# Side-chain replacements in a minibinder against an Aciduliprofundum dihydrolipoamide acyltransferase

The surface covered by this 67-residue minibinder consisted of an exposed β-strand edge and the helices flanking it. It belonged to a dihydrolipoamide acyltransferase from Aciduliprofundum, of which the sequence below may be one domain. Every structure and effect described here was computed, and none was measured.

Target sequence: MEIPENVEYEYEVEVKEELTAKQIGLNVLVFSTPCLVQAMEIAALRCVEPYLPNTHTTVGTGICIKHLKATPLGDKVKVKARLIKADVPKLEFEVEAWDYKGKVGEGKHYRYIVEKKRFEDKIREMMK

Starting binder sequence: GDDEIVVDFSVPFRGYDGEERESKVRARYRPRDNTIELELTNFVSVNPALLRRVAEAVARLRAAAER

Predicted complex (target, then binder):
């Protein structure tokens, strides 16, 4: 499998109630830190998935980020991931996020390439 | 001083092989610039229990900083 160096993916999310801390049982109407983590994971996943065989995907194994400011309900957050190291099956990304007032967060994210069938079988087994 | 507030904890989860494992979390709050630093290791991104515990830890760090 061949993944281009420095490949990037960027997308935008609007902070809706399901992306606030209310989604996880807290009654706070700002973009939650866990949702920022999830958004950065999604950016990294989408960054490399087009270059993987159909039988493969990635799973997150670690993340180290700074969450610099709150983003209110209704505002938009742009999230970007850039592949900075590929030592297959290990992948390292720089991740960043912004809203219209400036930088929301930044850090490093680590993913591991897995075979979908084996991963799905393990998830099904875990849920039994 | 400008001491950072650090919370370290682990969240147990059952791994895909049926064995008990734990995700490790370090949450650090820096009052000087109101920054949360979050480090998660040994996790699977579809673990809602971990994310809930992280959100609670972050909320507690912010509350502690206001004292």
């Amino acid at each position: 499998m061949e993944i281009p160096e420095n490949v990037e993916y960027e997308y935008e999310v609007e902070v809706k109630e399901e992306l606030t801390a209310k989604q996880i049982g807290l009654n706070v109407l700002v973009f939650s830190t866990p949702c920022l983590v999830q958004a950065m994971e999604i950016a990294a996943l989408r960054c490399v998935e087009p270059y993987l065989p159909n039988t493969h995907t990635t799973v997150g194994t670690g993340i180290c980020i700074k969450h610099l400011k709150a983003t209110p309900l209704g505002d938009k957050v742009k999230v970007k991931a850039r592949l900075i190291k590929a030592d297959v099956p290990k992948l390292e990304f720089e991740v960043e996020a912004w809203d219209y007032k400036g930088k929301v967060g930044e850090g490093k994210h680590y993913r591991y390439i897995v075979e979908k069938k084996r991963f799905e079988d393990k998830i099904r087994e875990m849920m039994k | 001083g400008d001491d950072e507030i650090v919370v370290d904890f682990s969240v147990p989860f059952r791994g895909y092989d049926g064995e008990e494992r734990e995700s490790k979390v370090r949450a650090r709050y820096r009052p000087r610039d109101n920054t949360i630093e979050l480090e998660l290791t040994n996790f699977v991104s579809v673990n809602p229990a971990l994310l809930r515990r992280v959100a609670e830890a972050v909320a507690r760090l912010r509350a502690a900083a206001e004292r």

The binder's third strand lay along the target's edge, with Ile36, Leu38, Leu40 and the loop residue Asn42 making backbone hydrogen bonds to target His67, Ile65, Ile63 and Thr61, respectively. Its first helix covered target Ile24, Thr33 and Pro34, while its Tyr16 reached target Phe119 and Lys122. Each candidate was built on, and compared with, the best design so far, called the working design.

## V54I

Judged against the starting binder, V54I conferred improved predicted binding. Val54, in the binder's first helix, had only grazed target Pro34. Isoleucine, larger by one carbon, settled against the proline ring, and binder Leu38 gained contact with target Ile65. Fuller nonpolar packing probably explained the gain, and this candidate became the working design.

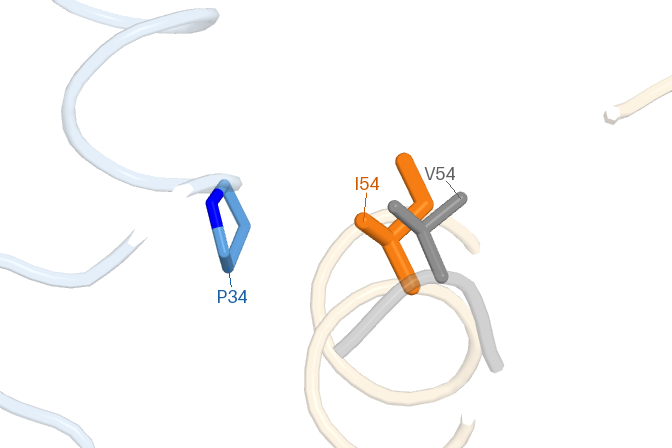
V54I is shown near target Pro34, with the old side chain gray, the new one orange and the target blue. These views use one predicted model apiece and draw its polar contacts as dashes; only those that persist from model to model count as bonds in the text.

## F43T

With F43T, the binder's affinity was predicted to fall. Phe43, in the loop after the third strand, had spread across target Gly60, Thr61 and Gly62. Threonine gained a backbone hydrogen bond to Thr61 but left the glycines, and binder Ile54 lost contact with target Pro34. In this setting the bond apparently did not repay the lost coverage, and Phe43 stayed.

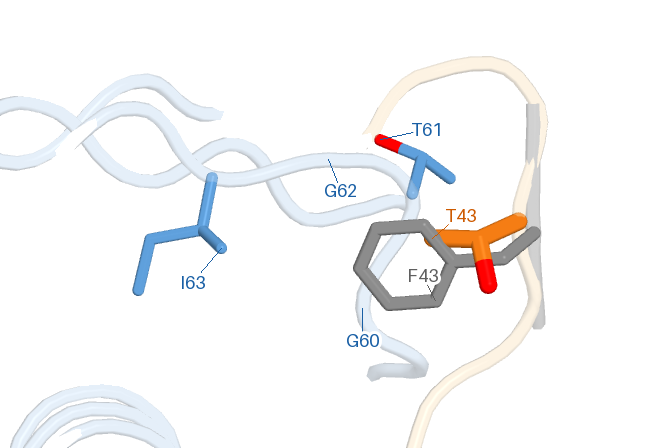
F43T is shown with target Gly60, Thr61, Gly62 and Ile63.

## A59L

The modelled complex bearing A59L was likely far looser than that of the working design. Ala59, in the first helix, had brushed target Leu26, but with leucine the binder could not be placed reliably. A light contact need not mean spare room, and the larger side chain may have crowded the site.

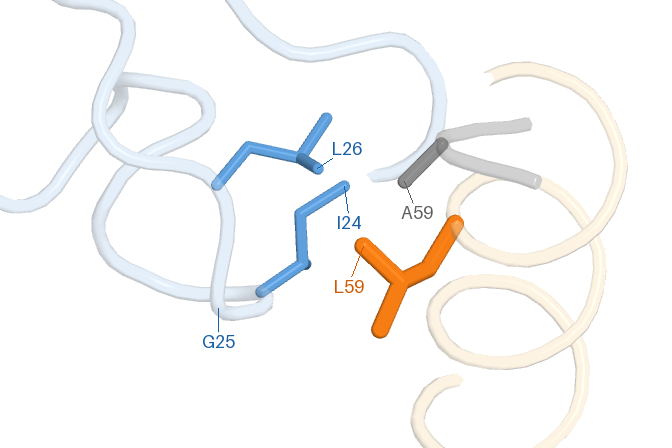
A59L is shown beside target Ile24, Gly25 and Leu26.

## F43W

For F43W, the computed verdict on binding was strongly unfavorable. Phenylalanine had lain over target Gly60 through Gly62, whereas the tryptophan candidate found no dependable binding position. Glycines leave a flat surface on which a ring can rest, but the broader indole was perhaps too large for this one.

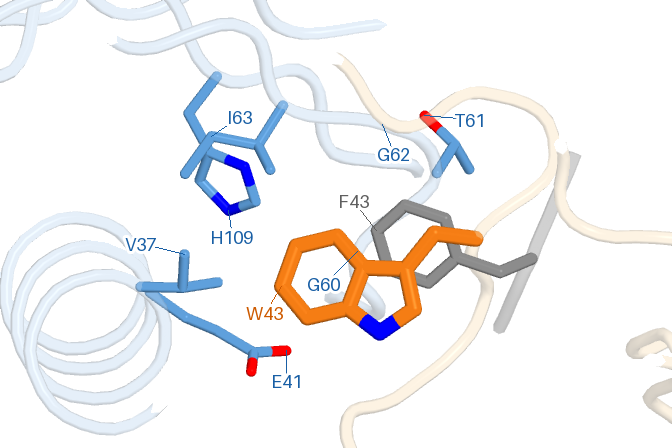
F43W is shown among target residues including Glu41, Gly60, Gly62 and His109.

## V44G

When V44G was applied, predicted binding went up. Loop residue Val44 had leaned on target Val59. Glycine instead formed a backbone hydrogen bond with target Gly60, and binder Tyr16 took up contact with Val59. Glycine permits backbone angles that valine resists, which may have let the loop reach its new partner. The replacement was carried forward.

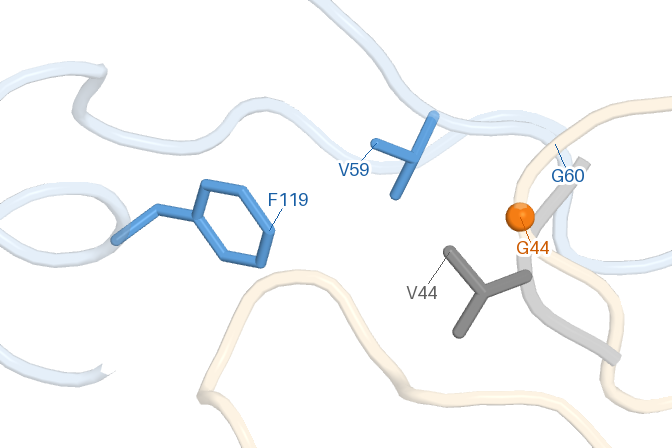
V44G is shown with target Val59, Gly60 and Phe119.

## E37Y+E39W+T41H+A55Y

The affinity of the E37Y+E39W+T41H+A55Y candidate was estimated to be far lower than that of the working design. On the binder's third strand, Glu37 had rested against target Lys66 and Glu39 against target Cys64, while Thr41 skimmed target Thr61 and Gly62. Helical Ala55 had met target Ile24 and Pro34. With rings at all these positions, no credible complex emerged. Excess bulk was a plausible cause, although no single replacement could be blamed.

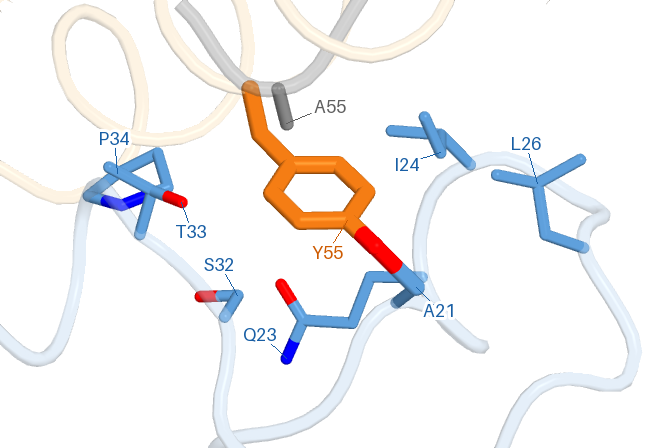
A55Y is shown among target residues including Ile24, Leu26, Thr33 and Pro34.

## A55D

Relative to the working design, A55D diminished predicted binding. Aspartate in the first helix kept alanine's contact with target Pro34 but lost the one with target Ile24. A carboxylate is costly to withdraw from water, and this nonpolar patch probably offered little in return.

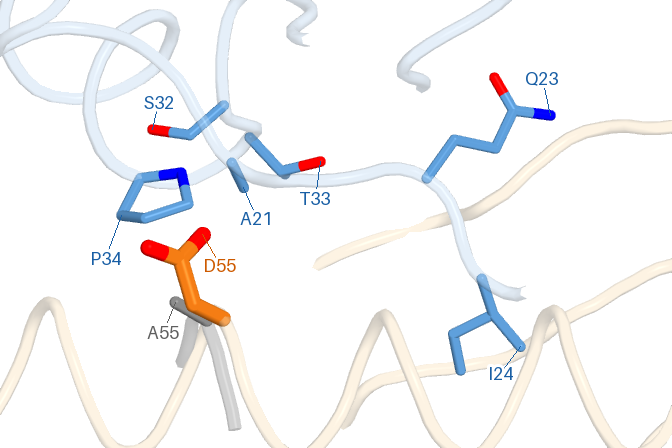
A55D is shown near target Ala21, Ile24, Thr33 and Pro34.

## Y16L+F43T+V46S+V58Q

With Y16L+F43T+V46S+V58Q, affinity was expected to fall sharply. In the binder's loops, Leu16 kept tyrosine's contacts with target Val59 and Phe119 and added Val114. Thr43 covered less of the target strand than phenylalanine had, but hydrogen-bonded to target Glu41 and the Gly60 backbone. Ser46 scarcely reached target Gln38 and Glu41, losing valine's backbone hydrogen bonds to both and its packing against Gln38.

In the helix, Gln58 turned a glancing contact with target Thr33 into packing and a hydrogen bond. Elsewhere, binder Leu38 lost its packing against target Ile65, and binder Arg30 left the like-charged target Lys66. The new polar bonds apparently failed to offset the losses, though the individual effects could not be separated.

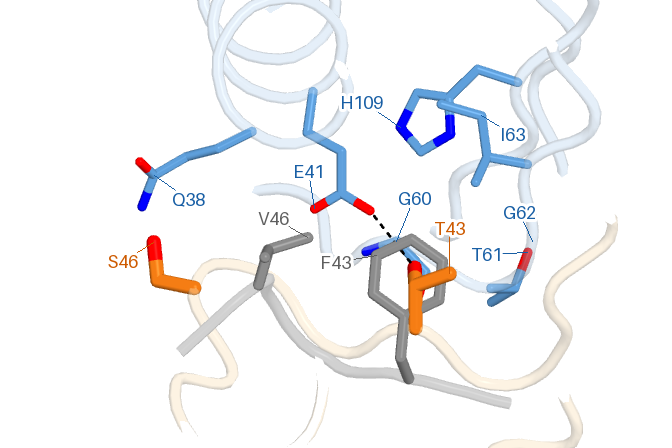
F43T+V46S is shown with target Gln38, Glu41 and Gly60 through Ile63.

## D33I

The complex bearing D33I was predicted to be about as tight as that of the working design. Loop residue Asp33 had only just reached target Leu68, and isoleucine made no lasting contact at all. Binder Ala59 gained contact with target Leu26, and binder Arg30 moved away from target Lys66. The position seemed peripheral, and the replacement was not kept.

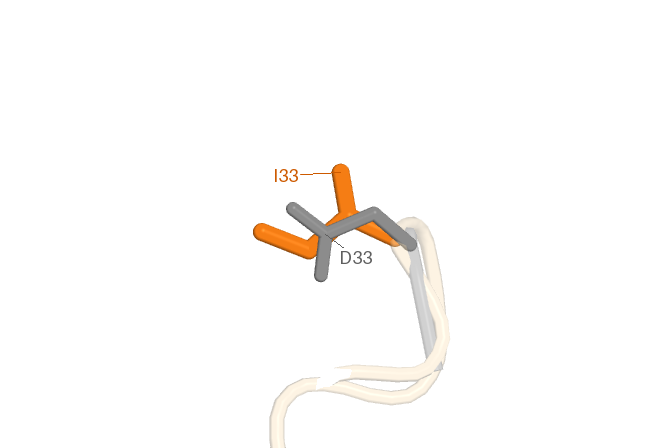
D33I is shown with no target residue close enough to be drawn.

## L38Y

For L38Y, the predicted effect on binding was strongly unfavorable. Leu38, in the paired strand, had joined backbones with target Ile65 and fitted its side chain against target Thr33 and Ile65. The tyrosine candidate had no trustworthy bound arrangement. A rigid ring ending in a hydroxyl may have suited this space poorly.

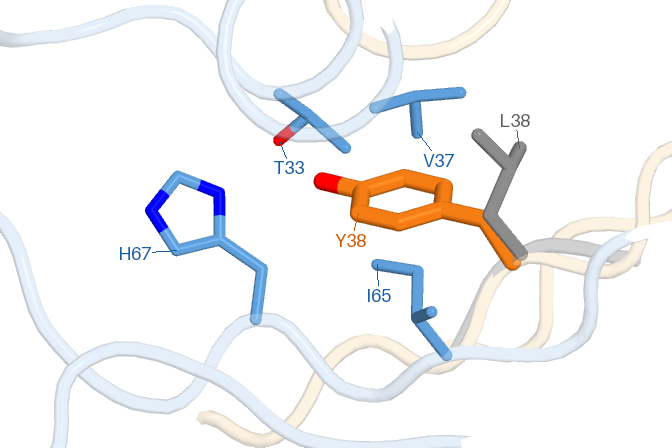
L38Y is laid onto the earlier design's pose, beside target Thr33, Val37, Ile65 and His67.

## F43Q

When F43Q was applied, modelled binding went down. Glutamine retained the loop's contacts with target Gly60 through Gly62 and added hydrogen bonds to target Glu41 and the backbones of Thr61 and Gly62. However, it lost phenylalanine's contact with target Ile63, and binder Tyr16 left target Val59. Interface hydrogen bonds replace bonds to water, so their net benefit may have been too small to cover the lost packing.

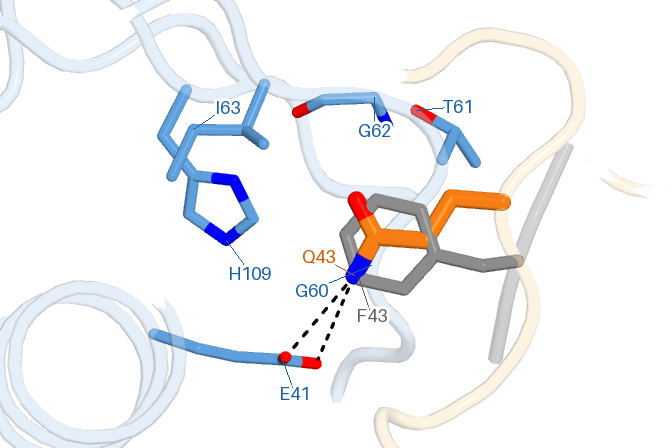
F43Q is shown with target Glu41, Gly60 through Ile63, and His109.

## Y16P+E39V+G44I+A55R

The affinity of the Y16P+E39V+G44I+A55R candidate was estimated to be far below that of the working design. Binder Tyr16 had contacted target Val59 and Phe119, Glu39 had met target Cys64, Gly44 had bonded to target Gly60, and Ala55 had touched target Ile24 and Pro34. Afterward, the binder's placement was too uncertain to assign contacts. Stiffer loops or a long, charged side chain on the helix could each have contributed.

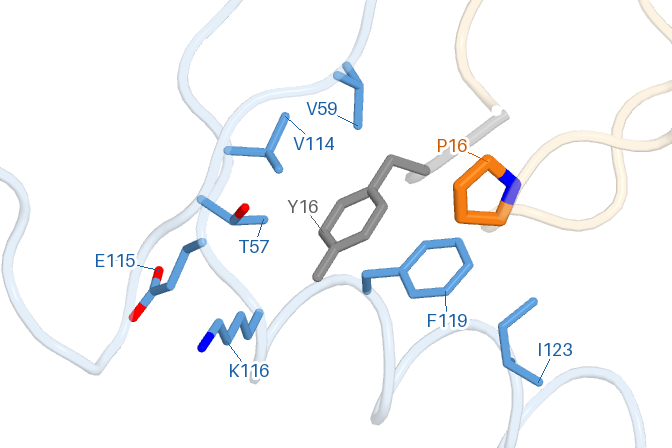
Y16P is laid onto the earlier design's pose, among target residues including Val59, Val114 and Phe119.

## S45D

Judged against the working design, S45D improved predicted binding. Loop residue Ser45 had made only faint contact with target Glu41. Aspartate formed a salt bridge with target Arg111 and a hydrogen bond to the backbone of target Gly60. These apparently outweighed both its nearness to the negative Glu41 and the loss of packing between binder Leu38 and target Ile65. Asp45 joined Ile54 and Gly44 in the working design.

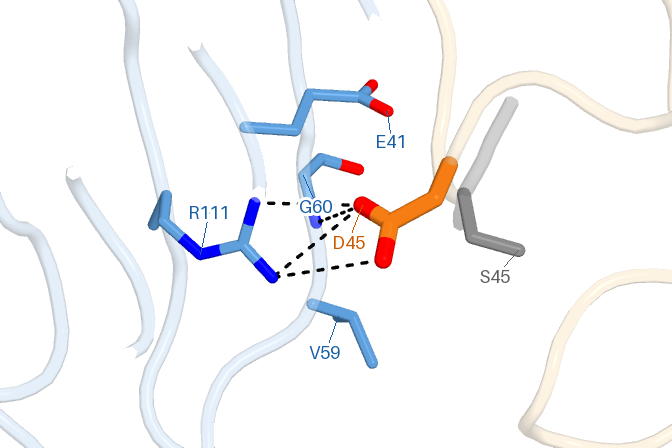
S45D is shown with target Glu41, Val59, Gly60 and Arg111.

## T35V

With T35V, affinity was expected to hold steady. Thr35, on the third strand, had lain against target Lys66. The similarly shaped valine kept that contact and added target Leu68, while binder Leu38 again nestled against target Ile65. The hydroxyl seemed dispensable, but the added contacts brought no clear benefit, and threonine remained.

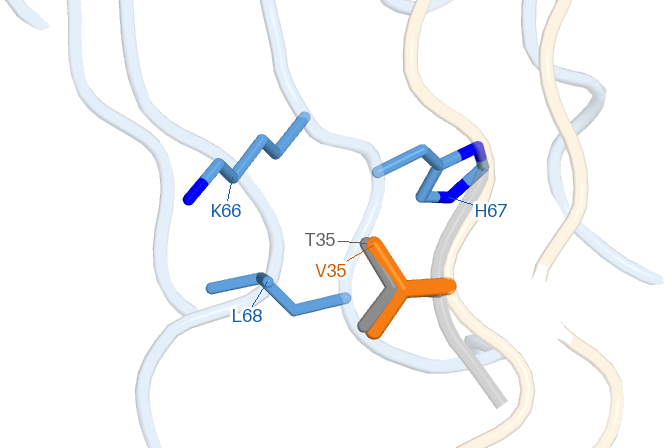
T35V is shown beside target Lys66, His67 and Leu68.

## N42D

The complex bearing N42D was predicted to be far looser than that of the working design. Aspartate preserved this loop position's backbone hydrogen bond to target Thr61, and binder Leu38 regained packing against target Ile65, so the contacts did not explain the loss. An extra negative charge in the loop already carrying Asp45 was one possible cause.

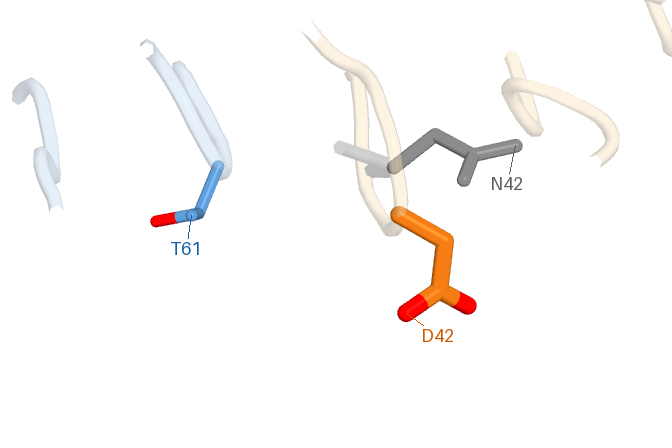
N42D is shown next to target Thr61.

## L40I+F43T+V46M+L51A

For L40I+F43T+V46M+L51A, the computed verdict on binding was favorable. In the strand, Ile40 kept leucine's backbone bond and packing with target Ile63. In the loop, Thr43 touched target Thr61, as Phe43 had, and in the helix Ala51 still met target Pro34. Val46 had rested on target Val37 and Glu41, whereas Met46 extended across target Pro34, Val37 and Gln38 and retained the backbone hydrogen bond to Glu41. Binder Asn42 lost its bond to target Thr61, and binder Ala55 left target Ile24.

The flexible methionine may have used room released by the smaller Ala51. Phe43 had also lost its glycine contacts by this stage, perhaps making threonine less costly than before. No replacement could be credited alone, and all four were carried forward.

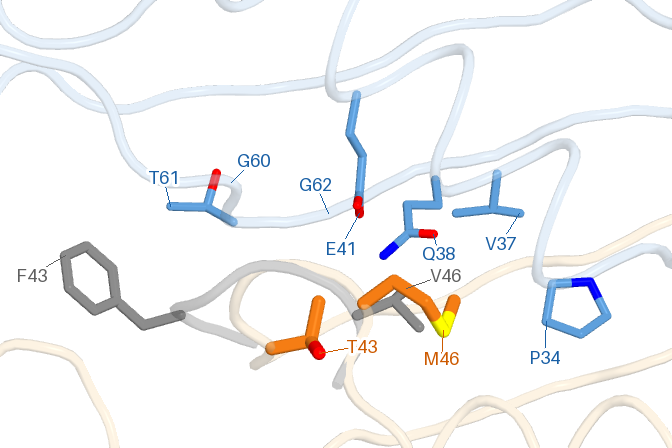
F43T+V46M is shown with target Pro34, Val37, Gln38, Glu41 and Gly60 through Gly62.

## L38W

When L38W was applied, predicted binding went down. Tryptophan kept the strand's backbone bond to target Ile65 and reached target Thr33. Binder Thr43 gained a backbone bond to target Thr61, and binder Asp45 pressed against target Glu41. Meanwhile, binder Ala55 shifted from target Pro34 to Ile24, and binder Thr35 lost target Lys66. Such scattered changes suggested that the large ring had altered how the binder sat.

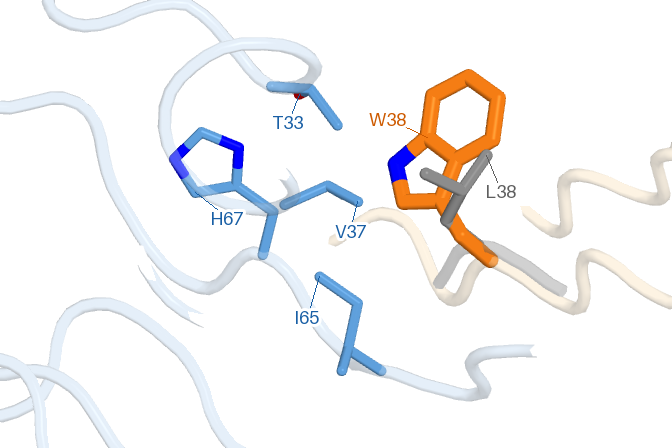
L38W is shown with target Thr33, Val37, Ile65 and His67.

## L38F

The affinity of the L38F candidate was estimated to be lower than that of the working design. Phenylalanine likewise preserved the backbone bond to target Ile65 and added contact with target Thr33. Again binder Ala55 gained target Ile24, while binder Thr35 lost target Lys66. Every aromatic replacement tried here fared worse than leucine, which pointed to a mismatch of shape.

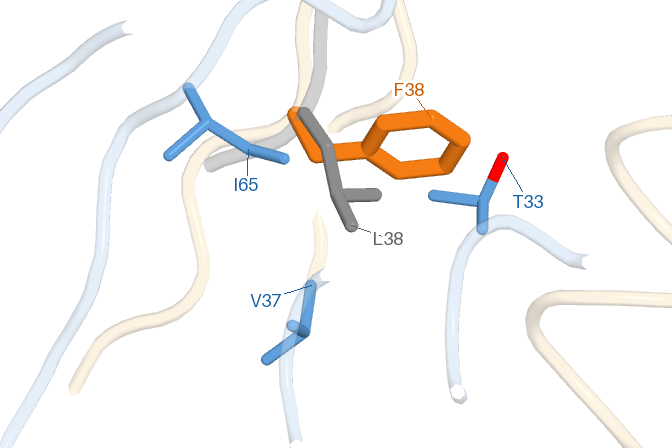
L38F is shown with target Thr33, Val37 and Ile65.

## The final design and what the target wants

The best design combined L40I+F43T+V44G+S45D+V46M+L51A+V54I and was predicted to bind far better than the starting binder, with a confidently modelled interface.

Final binder sequence: GDDEIVVDFSVPFRGYDGEERESKVRARYRPRDNTIELEITNTGDMNPALARRIAEAVARLRAAAER

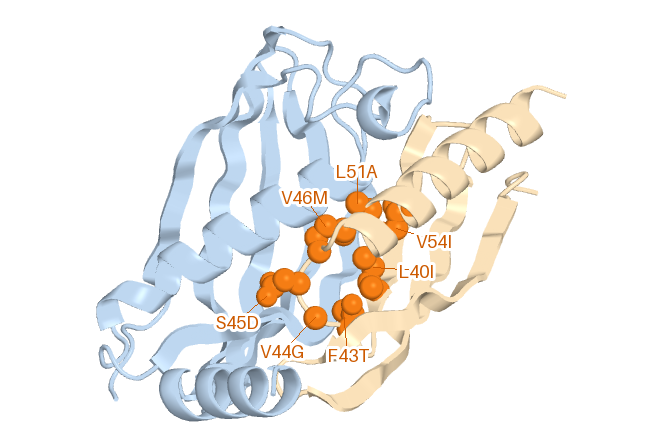
The whole final complex is shown with the target pale blue, the binder pale orange and the side chains that differ from the start as orange spheres.

The predictions favored a binder strand paired through positions 36, 38 and 40 with target His67, Ile65 and Ile63, carrying leucine at 38 and an aliphatic side chain at 40. In the following loop, they favored glycine at 44 and an aspartate at 45 within reach of target Arg111. Around target Pro34, they favored nonpolar side chains: isoleucine at 54, alanine at 55 and, as part of a joint change, methionine at 46 with alanine at 51. Binder Ala59 covered target Leu26, and binder Tyr16 covered target Val59, Val114 and Phe119.

The predictions disfavored aromatic rings at binder position 38, aspartate at 42 or 55, and leucine at 59. Position 43 appeared to depend on its neighbors, since phenylalanine outperformed threonine, glutamine and tryptophan as single replacements, yet the best design held threonine. Overall, the predictions favored closely fitted nonpolar packing and a charge with a specific partner, while added hydrogen bonds often failed to compensate where packing was lost.